# Reading the CheW Site: One Glutamate Among Valines

Let's start with the residue that gives this site its character: a glutamate, negatively charged, sitting in a strand with valines close by on either side. A binder that lands here has to satisfy a charge and a greasy surface at the same time.

The protein is the chemotaxis protein CheW from a Rhodospirillales bacterium, an adaptor that helps link chemoreceptors to the kinase CheA. Everything I say about structure or binding is a computed prediction; nothing here was measured in a laboratory.

Target, CheW: MTERNALVATDAARPPAHGLEQEYVTMTVGGHWFGVPVLKVQDVLGHQRVAQVPLASPIISGSINLRGRIVTVIDLHRRLRLPPSDKPGMNVVVECKGELYSLMIDSVGEVTSLLMERFEPLPTTMDALWRSVADGVFRLDGSLLIILDIEKLLDGDAFASVHVT

Starting binder, a 65-residue minibinder: SDDDFPPILVLRDGDDQFLLDKKGDIVKVFFNGKSIGEIPLEEIKNLSRDEILERAKKVIEKYLL

Predicted complex (target, then binder):
Amino acid sequence: MTERNALVATDAARPPAHGLEQEYVTMTVGGHWFGVPVLKVQDVLGHQRVAQVPLASPIISGSINLRGRIVTVIDLHRRLRLPPSDKPGMNVVVECKGELYSLMIDSVGEVTSLLMERFEPLPTTMDALWRSVADGVFRLDGSLLIILDIEKLLDGDAFASVHVT
Amino acid sequence: SDDDFPPILVLRDGDDQFLLDKKGDIVKVFFNGKSIGEIPLEEIKNLSRDEILERAKKVIEKYLL
């Protein structure tokens, strides 16, 4: 009975597992809040001077060298069809399919732990481009936190340029 | 609490990620996405990245023992 009480307490009082929570790095782009899973983030940088990339899509701002690796810089204002920023941005570095990309954004917020039971599908009234690159949303403090799908965001078709040969 | 310390600092040790999230006078330490403790900001704000990584590893070592 003594071991039975401990087992019952373990079974019956099992707190929500941490696997029911997900951690996100939050950021702003054009007055909107976006999140990326913390484990996708390779680095967070301040403003970077970028090397220009000839014949690149307008969404690509250039490249940077981060400790010996080439990092393609993606202008998230342009990717999401938002008005251009007039301030130096910050950079959230992610890895996608073995390559490094920097998401150039307005500001980095904080790490936020969120209950996955509060994760909602994308509103059908959300901009179609945004729905094509997002996983879902959380409703926080009267604001919407939009969770980006890094693979969809960095889909090569979005960066296609017409080139000869 | 210096303006020079970033709001989020990501440190890597091989395949492991340490992420330090500044919360005023402390930083919250995440190891591979799990919150493992806190460090006073004043203890690390003037340290190099390598020194900060060594300090963060002591947080994980404490909880692994």

That glutamate is the target's Glu110, flanked by Val108, Gly109 and Val111. In the starting design, the binder's Lys23 forms a salt bridge with it, while the binder's Asp21 sits close by with the same negative charge. The binder's Ile8, Leu19 and Phe30 cover the valines nearby. Gln17 hydrogen-bonds to the target's backbone, and Val10 and Arg12 reach toward Gln42 and Asp43. This is our first reference. Each variant is compared with the reference of its moment and replaces it only if predicted to bind better.

## Around Glu110 and Val111

The first variant carries Leu19His and Lys23Tyr, both in the binder's second strand. On this prediction, the pair would make binding much weaker. In the reference, Leu19 covers the target's Val38 and Val111, and Lys23 pairs with Glu110. His19 hydrogen-bonds to the backbone of Val38 and Val41 but no longer touches Val111, Gln17 loses its own bonds to those same two residues, and Tyr23 only grazes Glu110. A likely reason is that tyrosine brings no positive charge to answer the glutamate, though the two substitutions can't be separated. The reference stays.

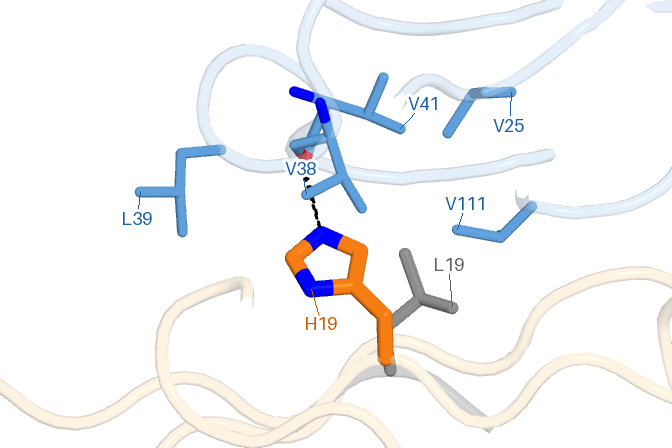
Leu19His, with the old side chain in gray, the new one in orange and target residues Val25, Val38, Leu39, Val41 and Val111 in blue. Each close-up shows one of several predicted models, with close polar atoms joined by dashes; the description keeps to bonds found in a majority of the models.

Next come Lys23Tyr again and Phe30Tyr, on the neighboring strand. Predicted binding to the target after this pair: reduced, tentatively. Tyr23 now rests against Glu110, but the salt bridge is gone. Tyr30 keeps both of Phe30's partners, Glu23 and Val111. Elsewhere the binder shifts: Pro7 and Asp21 pick up the target's Arg4, while Ile8 lets go of Glu110 and Leu19 of Val111. The missing charge pair is again a plausible cause, and the reference is unchanged.

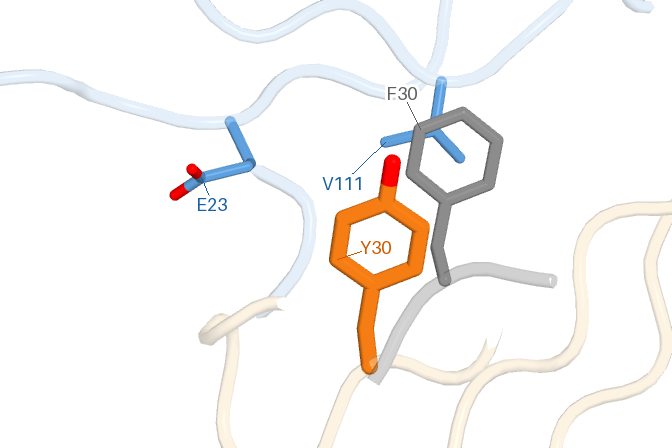
Phe30Tyr, with target residues Glu23 and Val111.

## The Gln42 edge and the Val38 side

This variant makes four substitutions: Val10Ser, Gln17Glu, Leu19Met and Gly33Asp. Introducing them together is predicted to lower binding to the target sharply. In the reference, Val10 lies on Gln42 and Asp43, Gln17 holds the backbone of Val38 and Val41, Leu19 covers Val38 and Val111, and Gly33 sits in a loop at the margin, near Glu23. The variant gives no placement we can trust, so there are no new contacts to compare. Two added acids near a site with acids of its own may contribute, but four changes at once leave the cause open. We keep the reference.

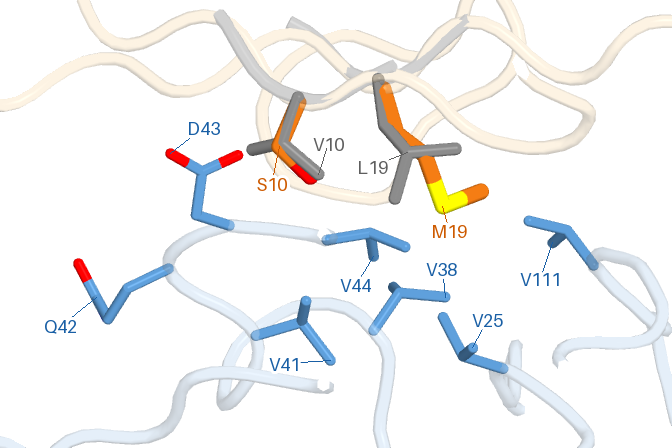
Val10Ser and Leu19Met, laid onto the earlier design's pose, with target residues Val25, Val38, Val41, Gln42, Asp43, Val44 and Val111.

Now Pro7Ile, in the loop before the first strand, with Val10His. On this prediction, the two would make binding much weaker. Pro7 rests on the target's Met90 in the reference, and Val10 on Gln42 and Asp43. The variant's pose is too uncertain to read. Isoleucine is as greasy as proline, so lost greasiness at position 7 is a poor explanation; histidine is bulkier and more polar than valine, which may matter more. The reference holds.

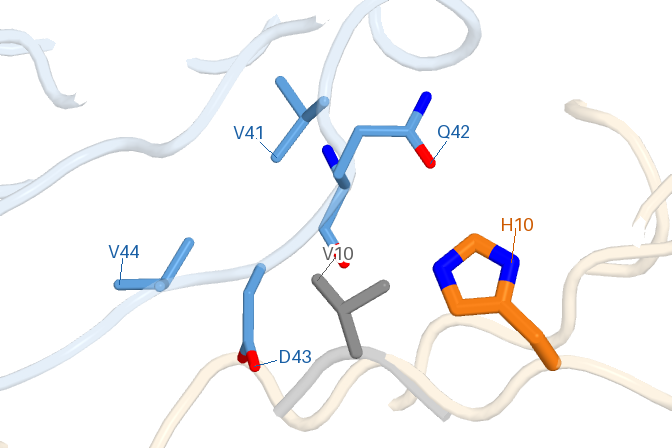
Val10His, laid onto the earlier design's pose, with target residues Val41, Gln42, Asp43 and Val44.

## Between Val41 and Glu110

Here are two arginines, Gln17Arg and Lys23Arg. Predicted binding to the target after both: reduced, tentatively. Position 23 looks good by itself: Arg23 keeps the salt bridge with Glu110, lies against it, and adds a hydrogen bond to the backbone of Val111. Arg17 still bonds to the target's backbone, now at Leu39 and Val41 rather than Val38 and Val41. Meanwhile Ile8 loses Glu110 and Leu19 loses Val111. Perhaps the larger, charged side chain at 17 disturbs its surroundings, but that is only an inference. The reference stays put.

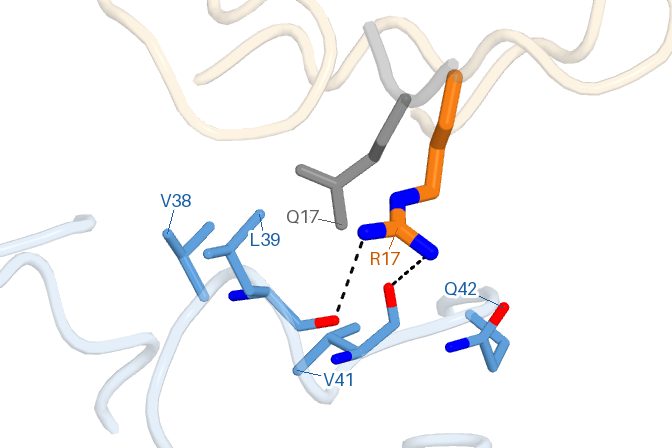
Gln17Arg, with target residues Val38, Leu39, Val41 and Gln42.

The following variant joins Ile8Phe to Lys23Ala. Introducing the pair is predicted to lower binding to the target by a large margin. Ile8 is a busy residue in the reference, touching Val25, Val44, Val108 and Glu110, and Lys23 supplies the salt bridge. With the changes, no dependable complex emerges. Alanine cannot pair with Glu110, which is one reasonable suspect; phenylalanine's bulk is another we cannot rule out. The reference is retained.

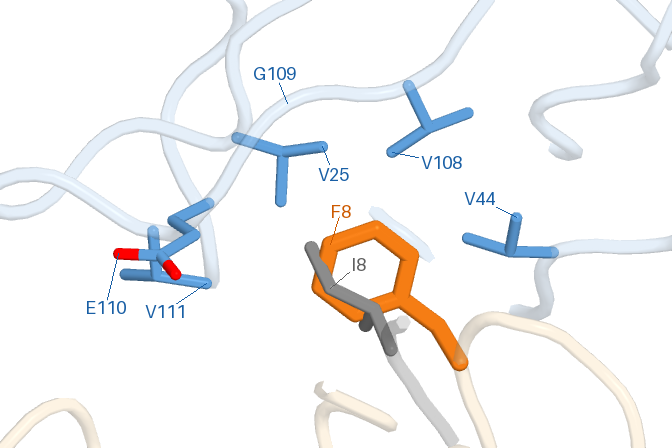
Ile8Phe, with target residues Val25, Val44, Val108, Gly109, Glu110 and Val111.

Then Arg12Gly, at the end of the first strand, together with Asn32Ala in a loop. On this prediction, they would make binding much weaker. Arg12 hydrogen-bonds to Gln42 in the reference, and Gly12 has no side chain with which to replace that bond. Position 32 just brushes Leu39 before and after. Gln17 also loses its backbone bonds, and Leu19 trades Val111 for Val41, although Lys23 gains a bond to the backbone of Val111. The empty position 12 is the simplest explanation, not a proven one. Our reference remains.

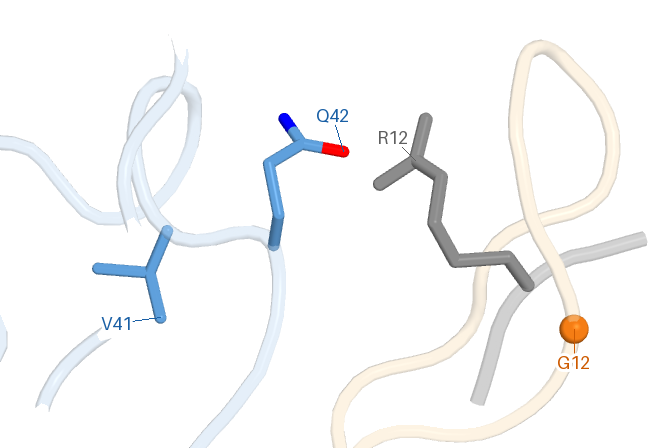
Arg12Gly, with target residues Val41 and Gln42.

## From Asp43 to Val108

Two quiet substitutions now: Val10Ala in the first strand and Ile60Leu in the helix. Predicted binding to the target after the two: improved, tentatively. Yet Ala10 touches only Asp43, where Val10 touched Gln42 as well, and position 60 has no steady contact with the target in either version. The contacts therefore don't explain the gain. A smaller side chain may simply suit this edge, but Leu60 could also be helping. This variant becomes the new reference.

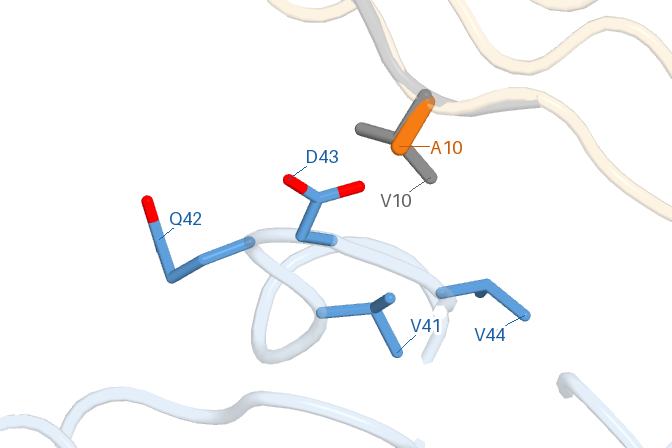
Val10Ala, with target residues Val41, Gln42, Asp43 and Val44.

Against that reference we set Ile8Leu and Leu64Met. Introducing them is predicted to lower binding to the target. Ile8 currently touches Val25, Val108, Glu110 and Val111; Leu8 keeps Val25 and Val108 and gains Val44, but misses Glu110 and Val111. Position 64 is away from the target throughout. Arg49 gains a salt bridge with Asp43, and Phe30 loses Glu23. Leucine is just as greasy as isoleucine, so the difference may lie in its shape. The reference with Ala10 and Leu60 carries on.

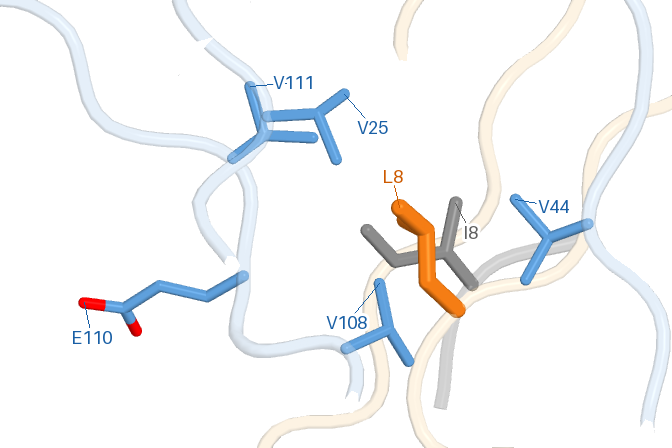
Ile8Leu, with target residues Val25, Val44, Val108, Glu110 and Val111.

## Met90, Gly109 and the strands beside them

This variant changes four positions: Pro7Tyr, Ile8Phe, Arg12Ala and Lys23His. On this prediction, the set would make binding much weaker. In the current reference, Pro7 lightly meets Met90 and Gly109, Ile8 covers the valines, Arg12 bonds to Gln42 and Lys23 pairs with Glu110. The new complex can't be placed with confidence. Histidine is less reliably charged than lysine, so a weakened answer to Glu110 is one possible factor among four. The reference is kept.

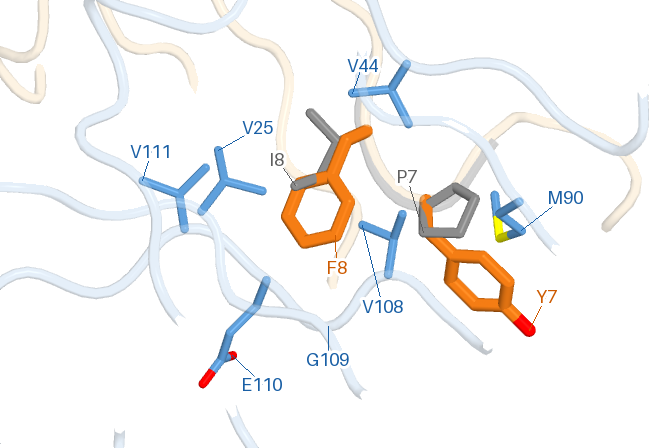
Ile8Phe and Pro7Tyr, laid onto the earlier design's pose, with target residues Val25, Val44, Met90, Val108, Gly109, Glu110 and Val111.

Now two tyrosines, Ala10Tyr and Gly33Tyr. Predicted binding to the target after both: strongly reduced, tentatively. Ala10 sits on Asp43, and Gly33 passes near Glu23, Val38 and Leu39 without really engaging them. Both are tiny residues, and large rings may not fit in their place. The prediction offers no reliable pose to test that idea. The reference does not move.

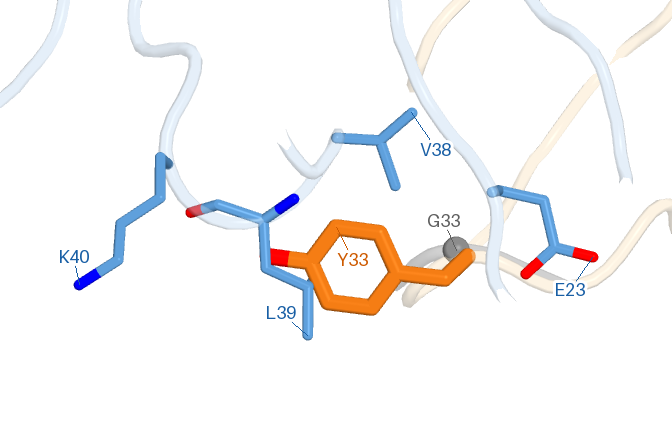
Gly33Tyr, laid onto the earlier design's pose, with target residues Glu23, Val38, Leu39 and Lys40.

Pro7Ile returns, this time with Leu19Glu. Introducing the pair is predicted to lower binding to the target greatly. Leu19 lies on Val38 and Val111, two nonpolar side chains, and a glutamate there would set a charge against them. That is a sensible suspicion, but the pose is unresolved and Pro7Ile shares the blame. The same reference continues.

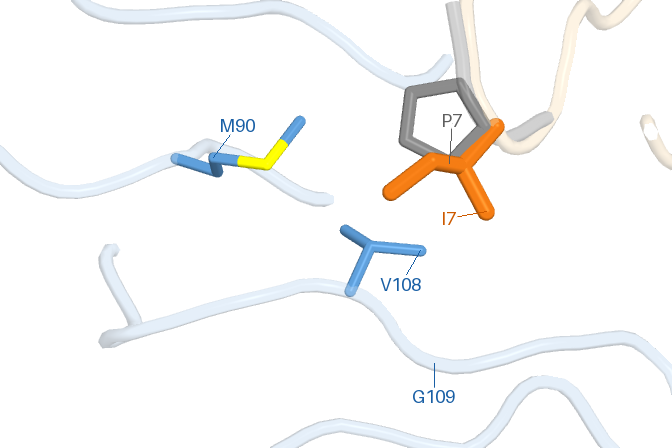
Pro7Ile, laid onto the earlier design's pose, with target residues Met90, Val108 and Gly109.

Next, Pro7Arg and Arg12Lys. On this prediction, they would make binding much weaker. Pro7 has only light contact with Met90 and Gly109, while Arg12 bonds to Gln42. Lys12 preserves the positive charge, so charge loss doesn't account for the result; a charged Arg7 beside nonpolar Met90 might. Again, the variant's contacts are too unsure to settle it. We stay with the reference.

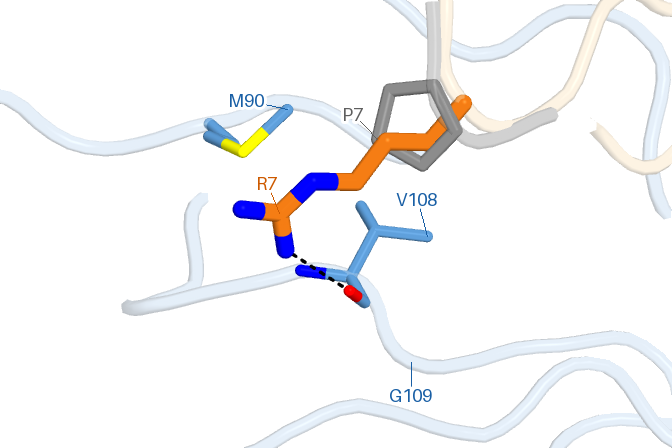
Pro7Arg, with target residues Met90, Val108 and Gly109.

## Along the strand from Val108 to Val111

Four substitutions arrive together: Ile8Val, Asp21Ser, Lys23Arg and Phe30Tyr. Predicted binding to the target after all four: improved, tentatively. Val8 gives up Val25 but gains Val44, keeping Val108, Glu110 and Val111. Ser21 retains the hydrogen bond to the backbone of Val111 without Asp21's negative charge near Glu110. Arg23 keeps the salt bridge, lies against Glu110 and adds a bond to Val111's backbone. Tyr30 holds Glu23 and Val111 and also bonds to that backbone. Pro7 now meets Val108. Better charge matching around Glu110 is a fair inference, but no single substitution earns the credit. This variant is the new reference.

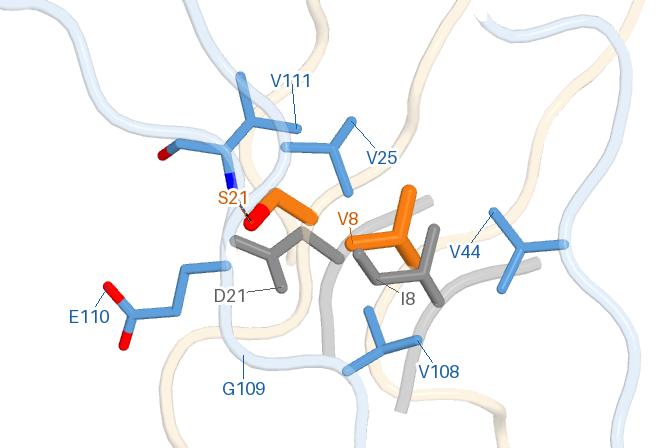
Ile8Val and Asp21Ser, with target residues Val25, Val44, Val108, Gly109, Glu110 and Val111.

To it we apply Val8Tyr and, in the helix, Tyr63Trp. Introducing these is predicted to lower binding to the target severely. Val8 sits snugly among Val44, Val108, Glu110 and Val111, whereas Tyr63 has no steady target contact. A large ring at position 8 may be too much for that space, although the modelled pose is not firm enough to show it. The reference survives.

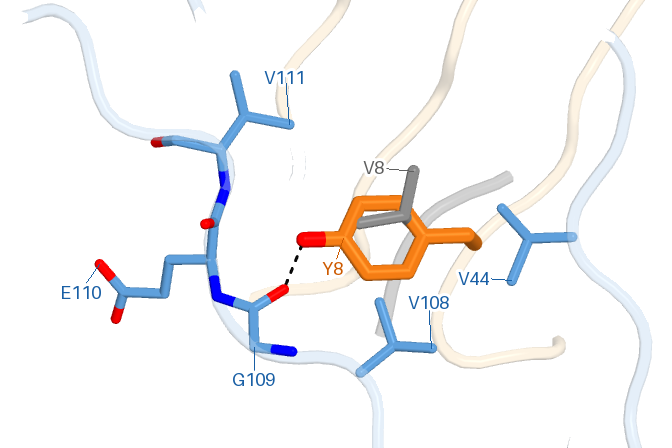
Val8Tyr, with target residues Val44, Val108, Gly109, Glu110 and Val111.

And now Val8Thr, Ser21Lys, Gly33Ala and Lys34Arg. On this prediction, the four would make binding much weaker. Threonine is close to valine in size but more polar, which may suit the surrounding valines less well. Ser21 loses its place beside Val111, Gly33 is marginal, and Lys34 has no steady contact to begin with. With no settled pose, the contacts can't divide the blame. The reference stands.

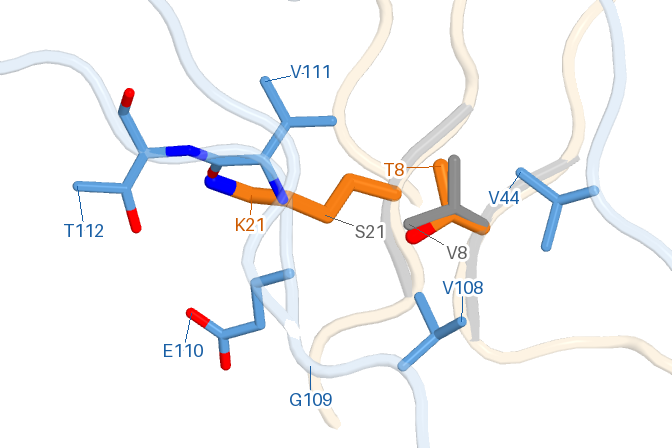
Val8Thr and Ser21Lys, laid onto the earlier design's pose, with target residues Val44, Val108, Gly109, Glu110, Val111 and Thr112.

## What this site asks of a binder

The best design overall is therefore the one with Val8, Ala10, Ser21, Arg23, Tyr30 and Leu60. It is predicted to bind far better than the starting design, with a confidently modelled interface.

Final binder: SDDDFPPVLALRDGDDQFLLSKRGDIVKVYFNGKSIGEIPLEEIKNLSRDEILERAKKVLEKYLL

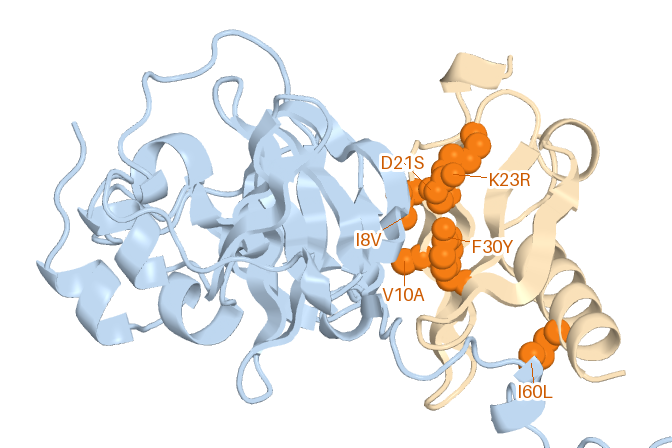
The whole final complex, with the target in pale blue, the binder in pale orange and the side chains that differ from the start as orange spheres.

So what do the predictions favor? At position 23, a dependable positive charge facing Glu110. Arginine is in the best design, though it also appears in a weaker variant beside Gln17Arg; tyrosine, alanine and histidine appear only in weaker ones. At position 21, a small polar residue such as serine keeps the bond to Val111's backbone without setting a second acid near Glu110.

Over the valines, the predictions favor a compact, greasy residue at 8, with valine the best seen, and leucine at 19. Larger rings or threonine at 8, and histidine, methionine or glutamate at 19, all come with losses. Position 30 wants an aromatic residue: tyrosine keeps phenylalanine's contacts, and its mixed record follows its companions.

At the edges, keep Gln17 for the target's backbone, Pro7 near Met90, and something small and nonpolar at 10; serine, histidine and tyrosine there all sit in weaker variants. Glycine at 33 is also best left alone. Arg12 deserves caution: every replacement coincides with a large predicted loss, yet its bond to Gln42 is not among the final design's main contacts.

Most of these substitutions traveled in company, so treat each lesson as a lead, not a law. One question is still open: the binder's Arg49 lies near the target's Arg67, like charge facing like, and no variant here changes it.